# A nanobody on the HigA antitoxin, variant by variant

Let's begin with the surface our nanobody covers: a largely helical patch of the bacterial antitoxin HigA, where glutamates lie alongside hydrophobic side chains and prolines. All the structures and outcomes we'll discuss are computed, not measured.

The target: MNTKTIPEPHPGEILLEEYIKPAGVTPYRVAKDSGISQPTMNQIVNGKRPISTETALRLATYFSTSCELWVNLQKNYDLRIAERDLLPRIQAEVKPLQLGAA

The starting nanobody: EVKLVESGGGLVQPGGSLRLSCAASGRFVFFYENGWYRQTPGKQRDLVAGIDFLDRTNYGDSVKGRFTISRDNTKNTVYLQMNSLKPEDTAVYYCAARRENPPSSRTKIYWGQGTQVTVSS

Predicted structure:
């Protein structure tokens, strides 16, 4: 049962649609000039691979953004996926700490 | 592309409250940094409040403690709660959306149409 109901797109889609395409360059050119391998770049822009911290630094340098932009986009996406896929089971297994019952 | 529509403006007495809403459309709206700006005739738009996609907020000095920005991502709506309103808060309030360092070929800031807030007695 695969749903596409989270509101956030993969960070690679934001990279492609909001930075690469509007700059008039290709993923190939960005990868070449940023030192990111072509397979890695292709997997990122197709939503198949996360943006690592090293990749975030390279993209931040290339596009003159903060590194935090890319790191936080990936973190937020990962959290939303985990909330969809893991959190219900975790809430059934783990009960909140109860401090008032001394 | 992002479209922004403000609502909630109006006439209010000093000391009163208003809540402004900004409905946003677009696939990537949650990615944008959102903000409220205000403008009086003949002056530049001044930042009132901002909120980023991690819900980190910032405020102009004149509104700290009185105004609160918030966001509901399920409704793609940004709010500005304005309390303890003063006559000097009278202005047209604009919702804005921006992304960090966009390529020069793209619009840096998207703006709504504005909503009038008037504080007088």
């Amino acid at each position: 049962m695969n749903t596409k109901t989270i509101p956030e797109p993969h960070p690679g889609e934001i990279l492609l649609e909001e930075y690469i395409k509007p700059a008039g360059v290709t993923p190939y050119r960005v990868a070449k000039d940023s030192g990111i391998s072509q397979p890695t770049m292709n997997q990122i822009v197709n939503g198949k691979r996360p943006i690592s911290t090293e990749t975030a630094l390279r993209l931040a340098t290339y596009f003159s953004t903060s590194c935090e932009l890319w790191v936080n986009l990936q973190k937020n996406y990962d959290l939303r996926i985990a909330e969809r896929d893991l959190l219900p089971r975790i809430q059934a297994e783990v009960k909140p700490l109860q401090l008032g019952a001394a | 592309e992002v479209k922004l529509v403000e609502s909630g403006g109006g006439l209010v007495q000093p000391g009163g409250s208003l809540r402004l809403s900004c409905a946003a459309s677009g696939r990537f709206v949650f990615f944008y940094e959102n903000g409220w700006y205000r403008q009086t005739p003949g002056k530049q738009r001044d930042l009132v409040a901002g909120i980023d996609f991690l819900d980190r907020t910032n405020y102009g000095d004149s509104v700290k403690g009185r105004f609160t920005i918030s966001r509901d991502n399920t409704k793609n709506t940004v709010y500005l709660q304005m309390n303890s309103l003063k006559p000097e808060d009278t202005a047209v309030y604009y919702c804005a959306a921006r992304r960090e360092n966009p390529p020069s070929s793209r619009t840096k800031i998207y703006w709504g149409q504005g909503t009038q807030v008037t504080v007088s007695s």

Numbering runs sequentially along each chain, with no antibody scheme. Every change is to the binder, and each variant is built from and compared with the best design so far. Changes carry forward only when I say so.

## 1. F31L

Phe31, in CDR1, rests against target Ile14, Tyr19, Leu69 and Leu73. With leucine there, predicted affinity decreases, and no reliable pose emerges. Leucine is probably too small to span this hydrophobic patch.

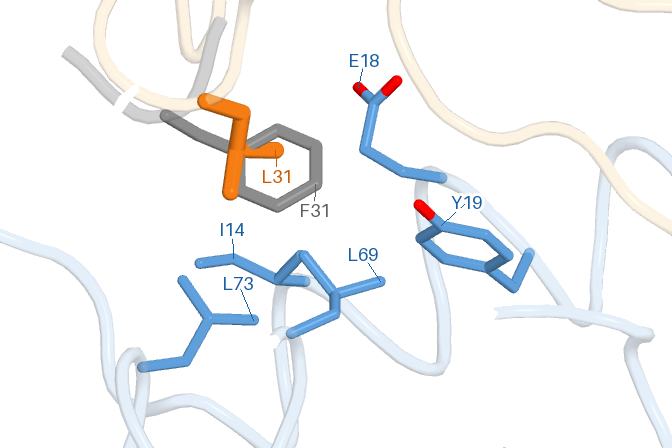
F31L, old side chain gray and new orange, with target Ile14, Glu18, Tyr19, Leu69 and Leu73 in blue. In every panel, a dashed line is a polar contact in that particular model; the text goes by what most predictions agree on, which may be fewer bonds.

## 2. P103V

Pro103, in CDR3, lies against target Tyr19, Pro22 and Ala23. Valine comes out behind in the prediction. The binder's placement becomes uncertain; perhaps proline's ring holds the loop in a useful shape.

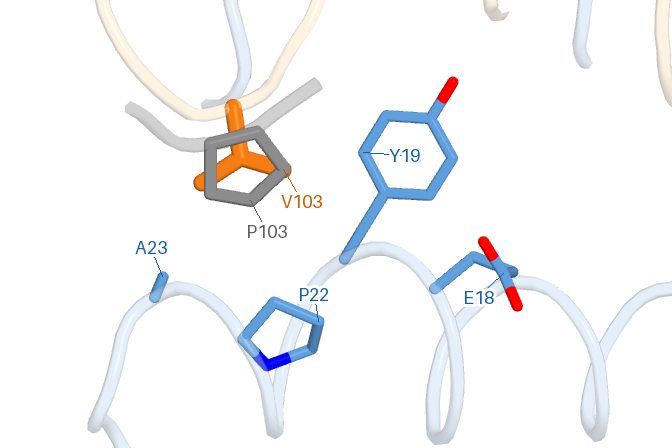
P103V beside target Tyr19, Pro22 and Ala23.

## 3. F30H

Back in CDR1, Phe30 touches target Glu8 and Pro9. Histidine is inferior by the score. We have no dependable pose, but a smaller, more polar ring may suit the proline surface less.

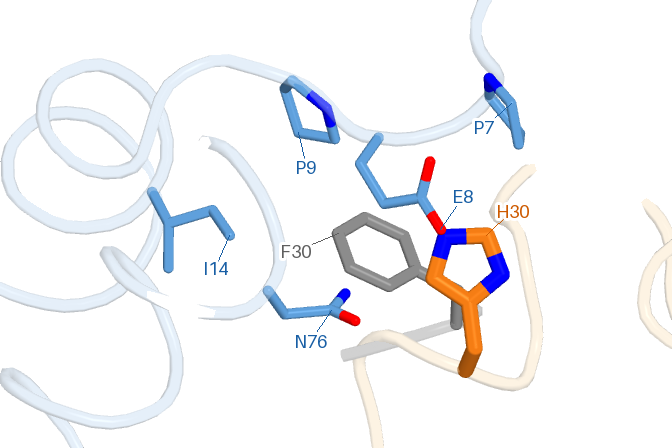
F30H, overlaid on the earlier pose, near target Glu8, Pro9 and Ile14.

## 4. R99G

Arg99, in CDR3, leans on target Glu18 and forms a salt bridge with it. With glycine, predicted affinity decreases and the pose is unresolved. Losing the side chain and loosening the backbone could both contribute.

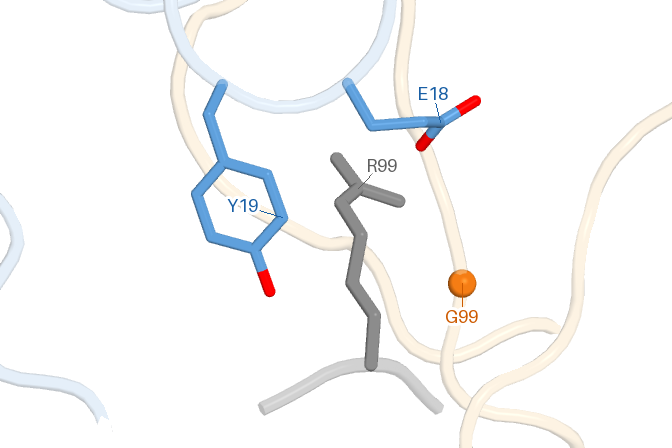
R99G, overlaid on the earlier pose, near target Glu18 and Tyr19.

## 5. F28Y, N101G, T107S

Phe28, in CDR1, covers target Pro9, Glu13, Ile14, Glu17 and Glu18. In CDR3, Asn101 hydrogen-bonds to the backbone of target Ser64, while Thr107 makes no lasting contact. This variant comes out ahead in the prediction, and all three changes stay.

Tyr28 keeps the ring's contacts and adds a hydrogen bond to target Glu13, while Gly101 only grazes the surface. Binder Leu54 and Arg99 now reach target Asn76 and Tyr19, respectively. The new hydroxyl is a plausible explanation, though we can't separate the changes.

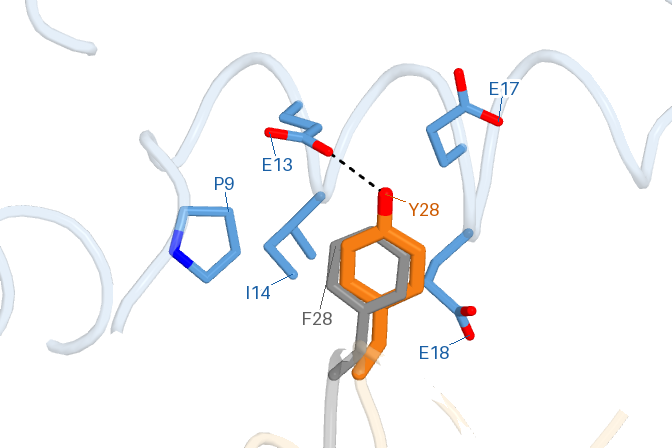
F28Y among target Pro9, Glu13, Ile14, Glu17 and Glu18.

## 6. Y32N, F53L, R99Q

Tyr32, in CDR1, hydrogen-bonds to target Glu18, and Phe53, in CDR2, contacts target Asn72 and Leu73. Arg99 engages target Glu18, through both its charge and its backbone, and target Tyr19. The variant is far inferior by the score, with no trustworthy pose. All three side chains shorten and may fall out of reach, but none can be singled out.

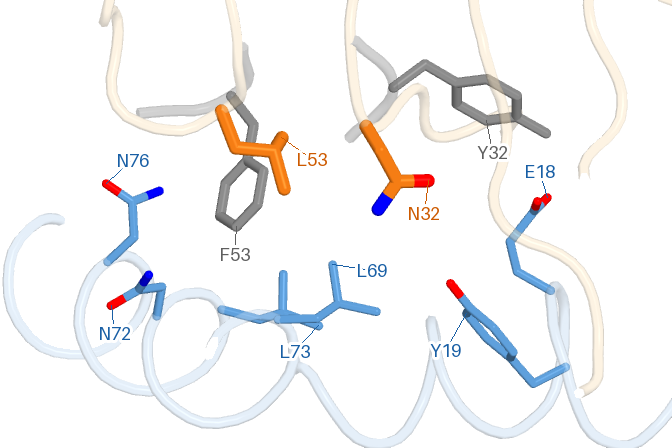
F53L and Y32N, overlaid on the earlier pose, near target Glu18, Asn72 and Leu73.

## 7. R99S

Now only Arg99 changes, at its station on target Glu18 and Tyr19. Predicted affinity decreases sharply, and the pose is uncertain. Serine can hydrogen-bond, but presumably lacks the reach.

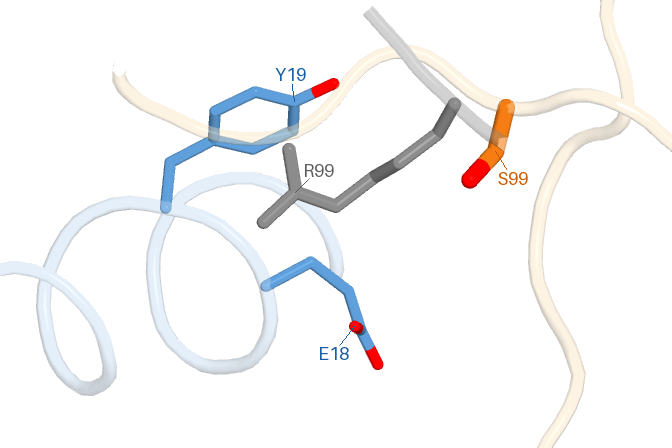
R99S beside target Glu18 and Tyr19.

## 8. R99E

The same arginine, paired with target Glu18, becomes glutamate. This comes out far behind in the prediction, again without a settled pose. Charge repulsion is plausible, but serine also costs a great deal, so losing arginine's length and hydrogen-bond donors may be the common cause.

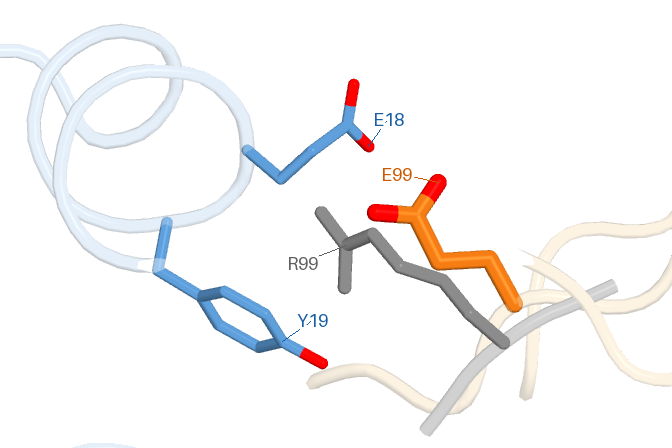
R99E, overlaid on the earlier pose, near target Glu18 and Tyr19.

## 9. S105P

Ser105, in CDR3, has no stable target contact in the best design so far. Proline is superior by the score and carries forward.

Pro105 meets target Ala23 and may stiffen the loop. Binder Phe31 and Tyr32 gain packing against target Glu18, as does Phe53 against target Leu69. Meanwhile, binder Leu54 leaves target Asn76, and Arg99 loses its salt bridge, suggesting that arginine offers more than charge.

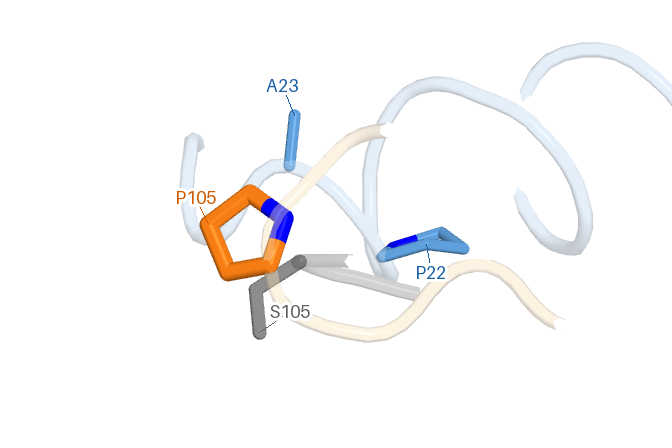
S105P near target Pro22 and Ala23, with the old binder overlaid on the new pose.

## 10. Y28R, E100L, P105F

Tyr28 lies across the target from Pro9 to Glu18, and Pro105 touches target Ala23. Glu100, in CDR3, hydrogen-bonds to target Ser66 and Tyr19 and rests on Leu69. Predicted affinity decreases steeply, leaving no reliable pose. Lost ring packing, lost hydrogen bonds or a looser loop could each be responsible.

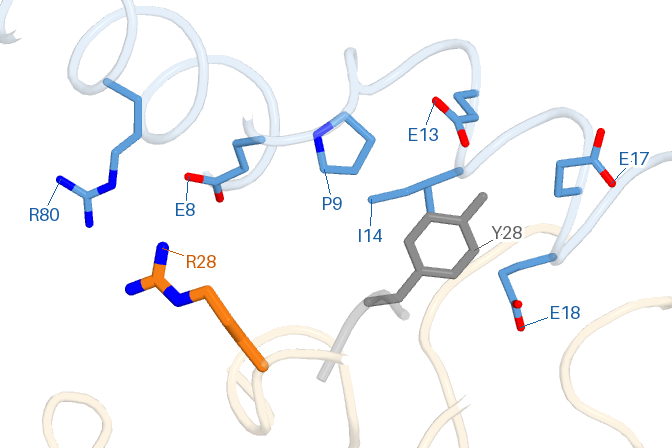
Y28R, overlaid on the earlier pose, near target Pro9, Glu13, Ile14, Glu17 and Glu18.

## 11. F30W, N34F, R106G

Phe30 now touches target Glu8, Pro9 and Ile14, while Asn34, also in CDR1, has no steady target partner. Arg106, in CDR3, lies on target Pro22 and bonds to the backbone there and at Lys21. Predicted affinity increases, and these changes are kept.

Trp30 trades target Ile14 for Leu73. Phe34 remains off the target, Gly106 keeps the backbone bond to target Pro22, and Pro105 leaves target Ala23. These contacts don't readily explain the gain.

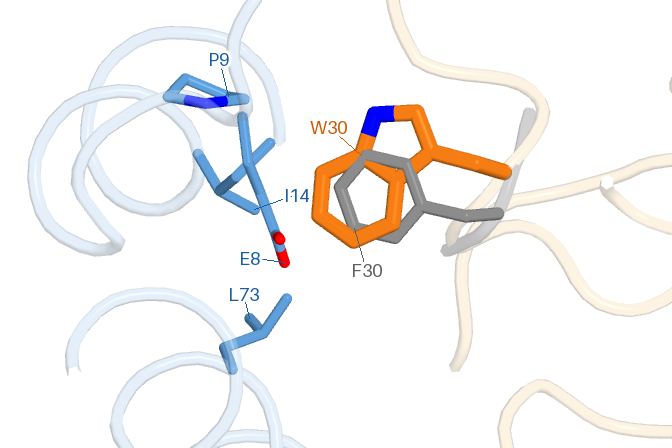
F30W beside target Glu8, Pro9, Ile14 and Leu73.

## 12. S104F

Ser104, in CDR3, hydrogen-bonds to the backbone of target Pro22 and touches Ala23. Phenylalanine is inferior by the score, although it reaches target Tyr19, Pro22, Ala23 and Phe63. The extra packing apparently fails to repay the lost hydrogen bond.

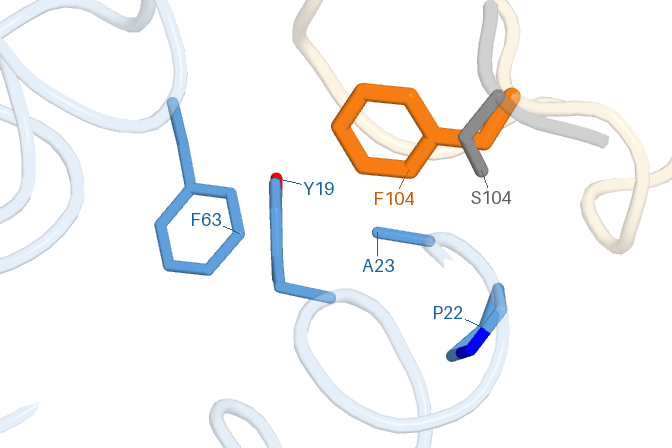
S104F among target Tyr19, Pro22, Ala23 and Phe63.

## 13. Y28S, Y32W, G106L

Tyr28 and Tyr32 lie along the target's acidic helix, hydrogen-bonding to its Glu13 and Glu18, respectively. Gly106 bonds to the backbone of target Pro22. The variant falls far behind in the prediction.

Ser28 loses steady contact, Trp32 merely brushes target Glu18, and Leu106 swaps the backbone bond for packing on target Tyr19, Pro22 and Ala23. Binder Arg27 switches its salt bridge from target Glu13 to Glu18, and Ser104 loses its hydrogen bond. The cost may well be shared across this rearrangement.

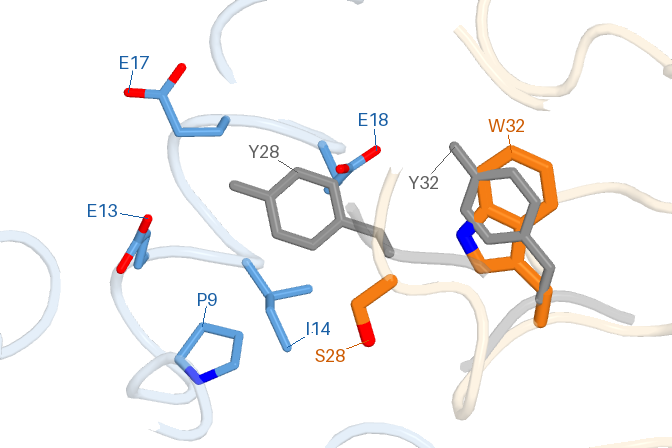
Y28S and Y32W near target Glu13, Ile14, Glu17 and Glu18.

## 14. W30F

Trp30, against target Glu8, Pro9 and Leu73, returns to phenylalanine. Predicted affinity increases, making this the best design so far.

Phe30 holds those contacts and adds target Ile14, while binder Arg27 gains target Pro9. The smaller ring seems to fit better. So variant 11's gain probably comes from N34F, R106G or both.

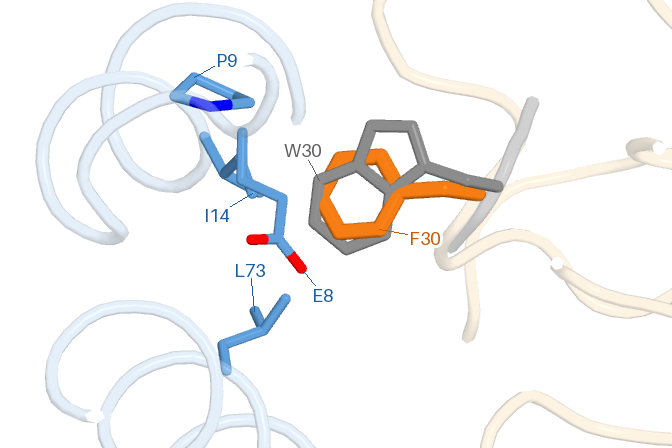
W30F beside target Glu8, Pro9, Ile14 and Leu73.

## 15. F30L

That same Phe30, spanning target Glu8, Pro9, Ile14 and Leu73, becomes leucine. It comes out behind in the prediction. Leu30 only skims target Glu8, and neighbouring Phe31 loses target Leu69. Taken with histidine and tryptophan, this suggests a preference for a nonpolar ring of phenylalanine's size.

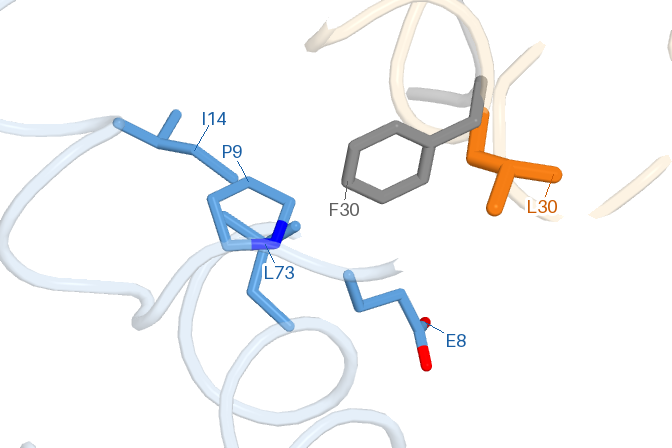
F30L beside target Glu8, Pro9, Ile14 and Leu73.

## 16. R56H

Arg56, in CDR2, scarcely reaches target Ser66. Predicted affinity is essentially unchanged, and arginine stays. His56 makes no persistent contact, so this position probably contributes little.

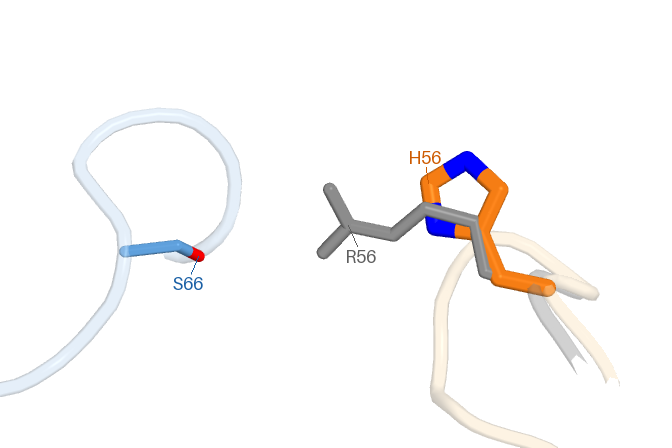
R56H near target Ser66.

## 17. Y28F, F31R, R56Q

Tyr28 packs along the acidic helix and bonds to target Glu13. Phe31 sits among target Ile14, Glu18, Tyr19, Leu69 and Leu73, and Arg56 grazes target Ser66. The variant is far inferior by the score.

Phe28 keeps the packing without the hydrogen bond, and Gln56 has no steady contact. Arg31 retains only target Leu73, while binder Phe53 loses target Asn72 and Leu73. A charge in the hydrophobic patch is the likeliest problem, though it isn't tested alone.

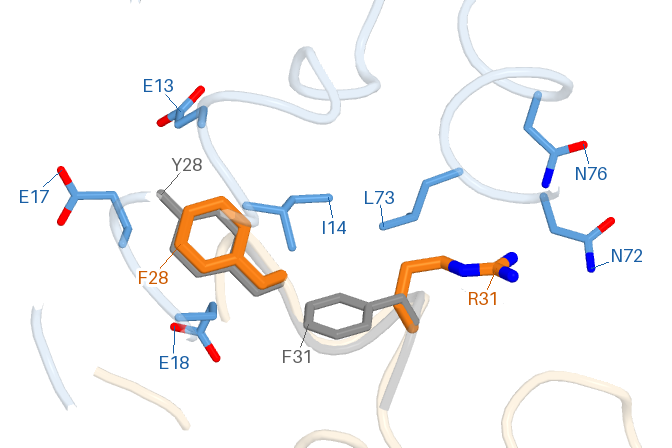
Y28F and F31R near target Glu13, Ile14, Glu18, Asn72 and Leu73.

## What this target wants

The best design overall is variant 14, carrying F28Y, N34F, N101G, S105P, R106G and T107S. It comes out far ahead of the start in the prediction, with a confidently modelled interface.

Its sequence: EVKLVESGGGLVQPGGSLRLSCAASGRYVFFYEFGWYRQTPGKQRDLVAGIDFLDRTNYGDSVKGRFTISRDNTKNTVYLQMNSLKPEDTAVYYCAARREGPPSPGSKIYWGQGTQVTVSS

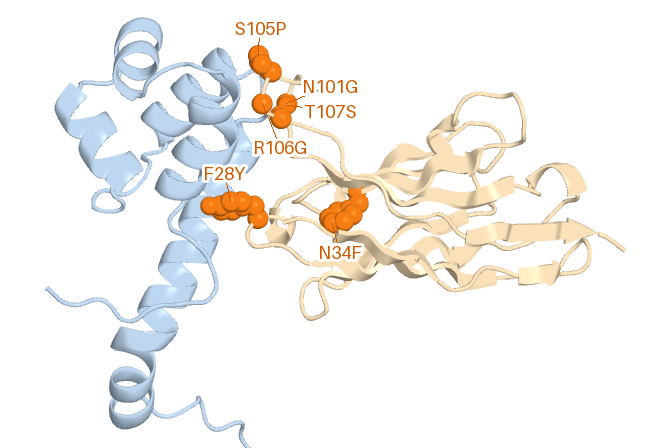
The final complex, target pale blue and binder pale orange, with side chains that differ from the start as orange spheres.

The predictions favor an aromatic CDR1: phenylalanines at 30 and 31 over target Ile14 and Leu73, and tyrosines at 28 and 32 bonding to target Glu13 and Glu18. Binder Phe53 extends the hydrophobic cover, and Glu100 bonds to target Ser66, although these two and the tyrosines are only changed in combinations.

In CDR3, the predictions favor a long arginine at 99 and a small hydrogen-bonding serine at 104. Proline suits 105, and at 106 the backbone alone can hold target Pro22.

They argue against shrinking the rings at 30 and 31, making 30 larger or more polar, shortening or reversing the charge of Arg99, and trading the loop's hydrogen bonds for hydrophobic bulk.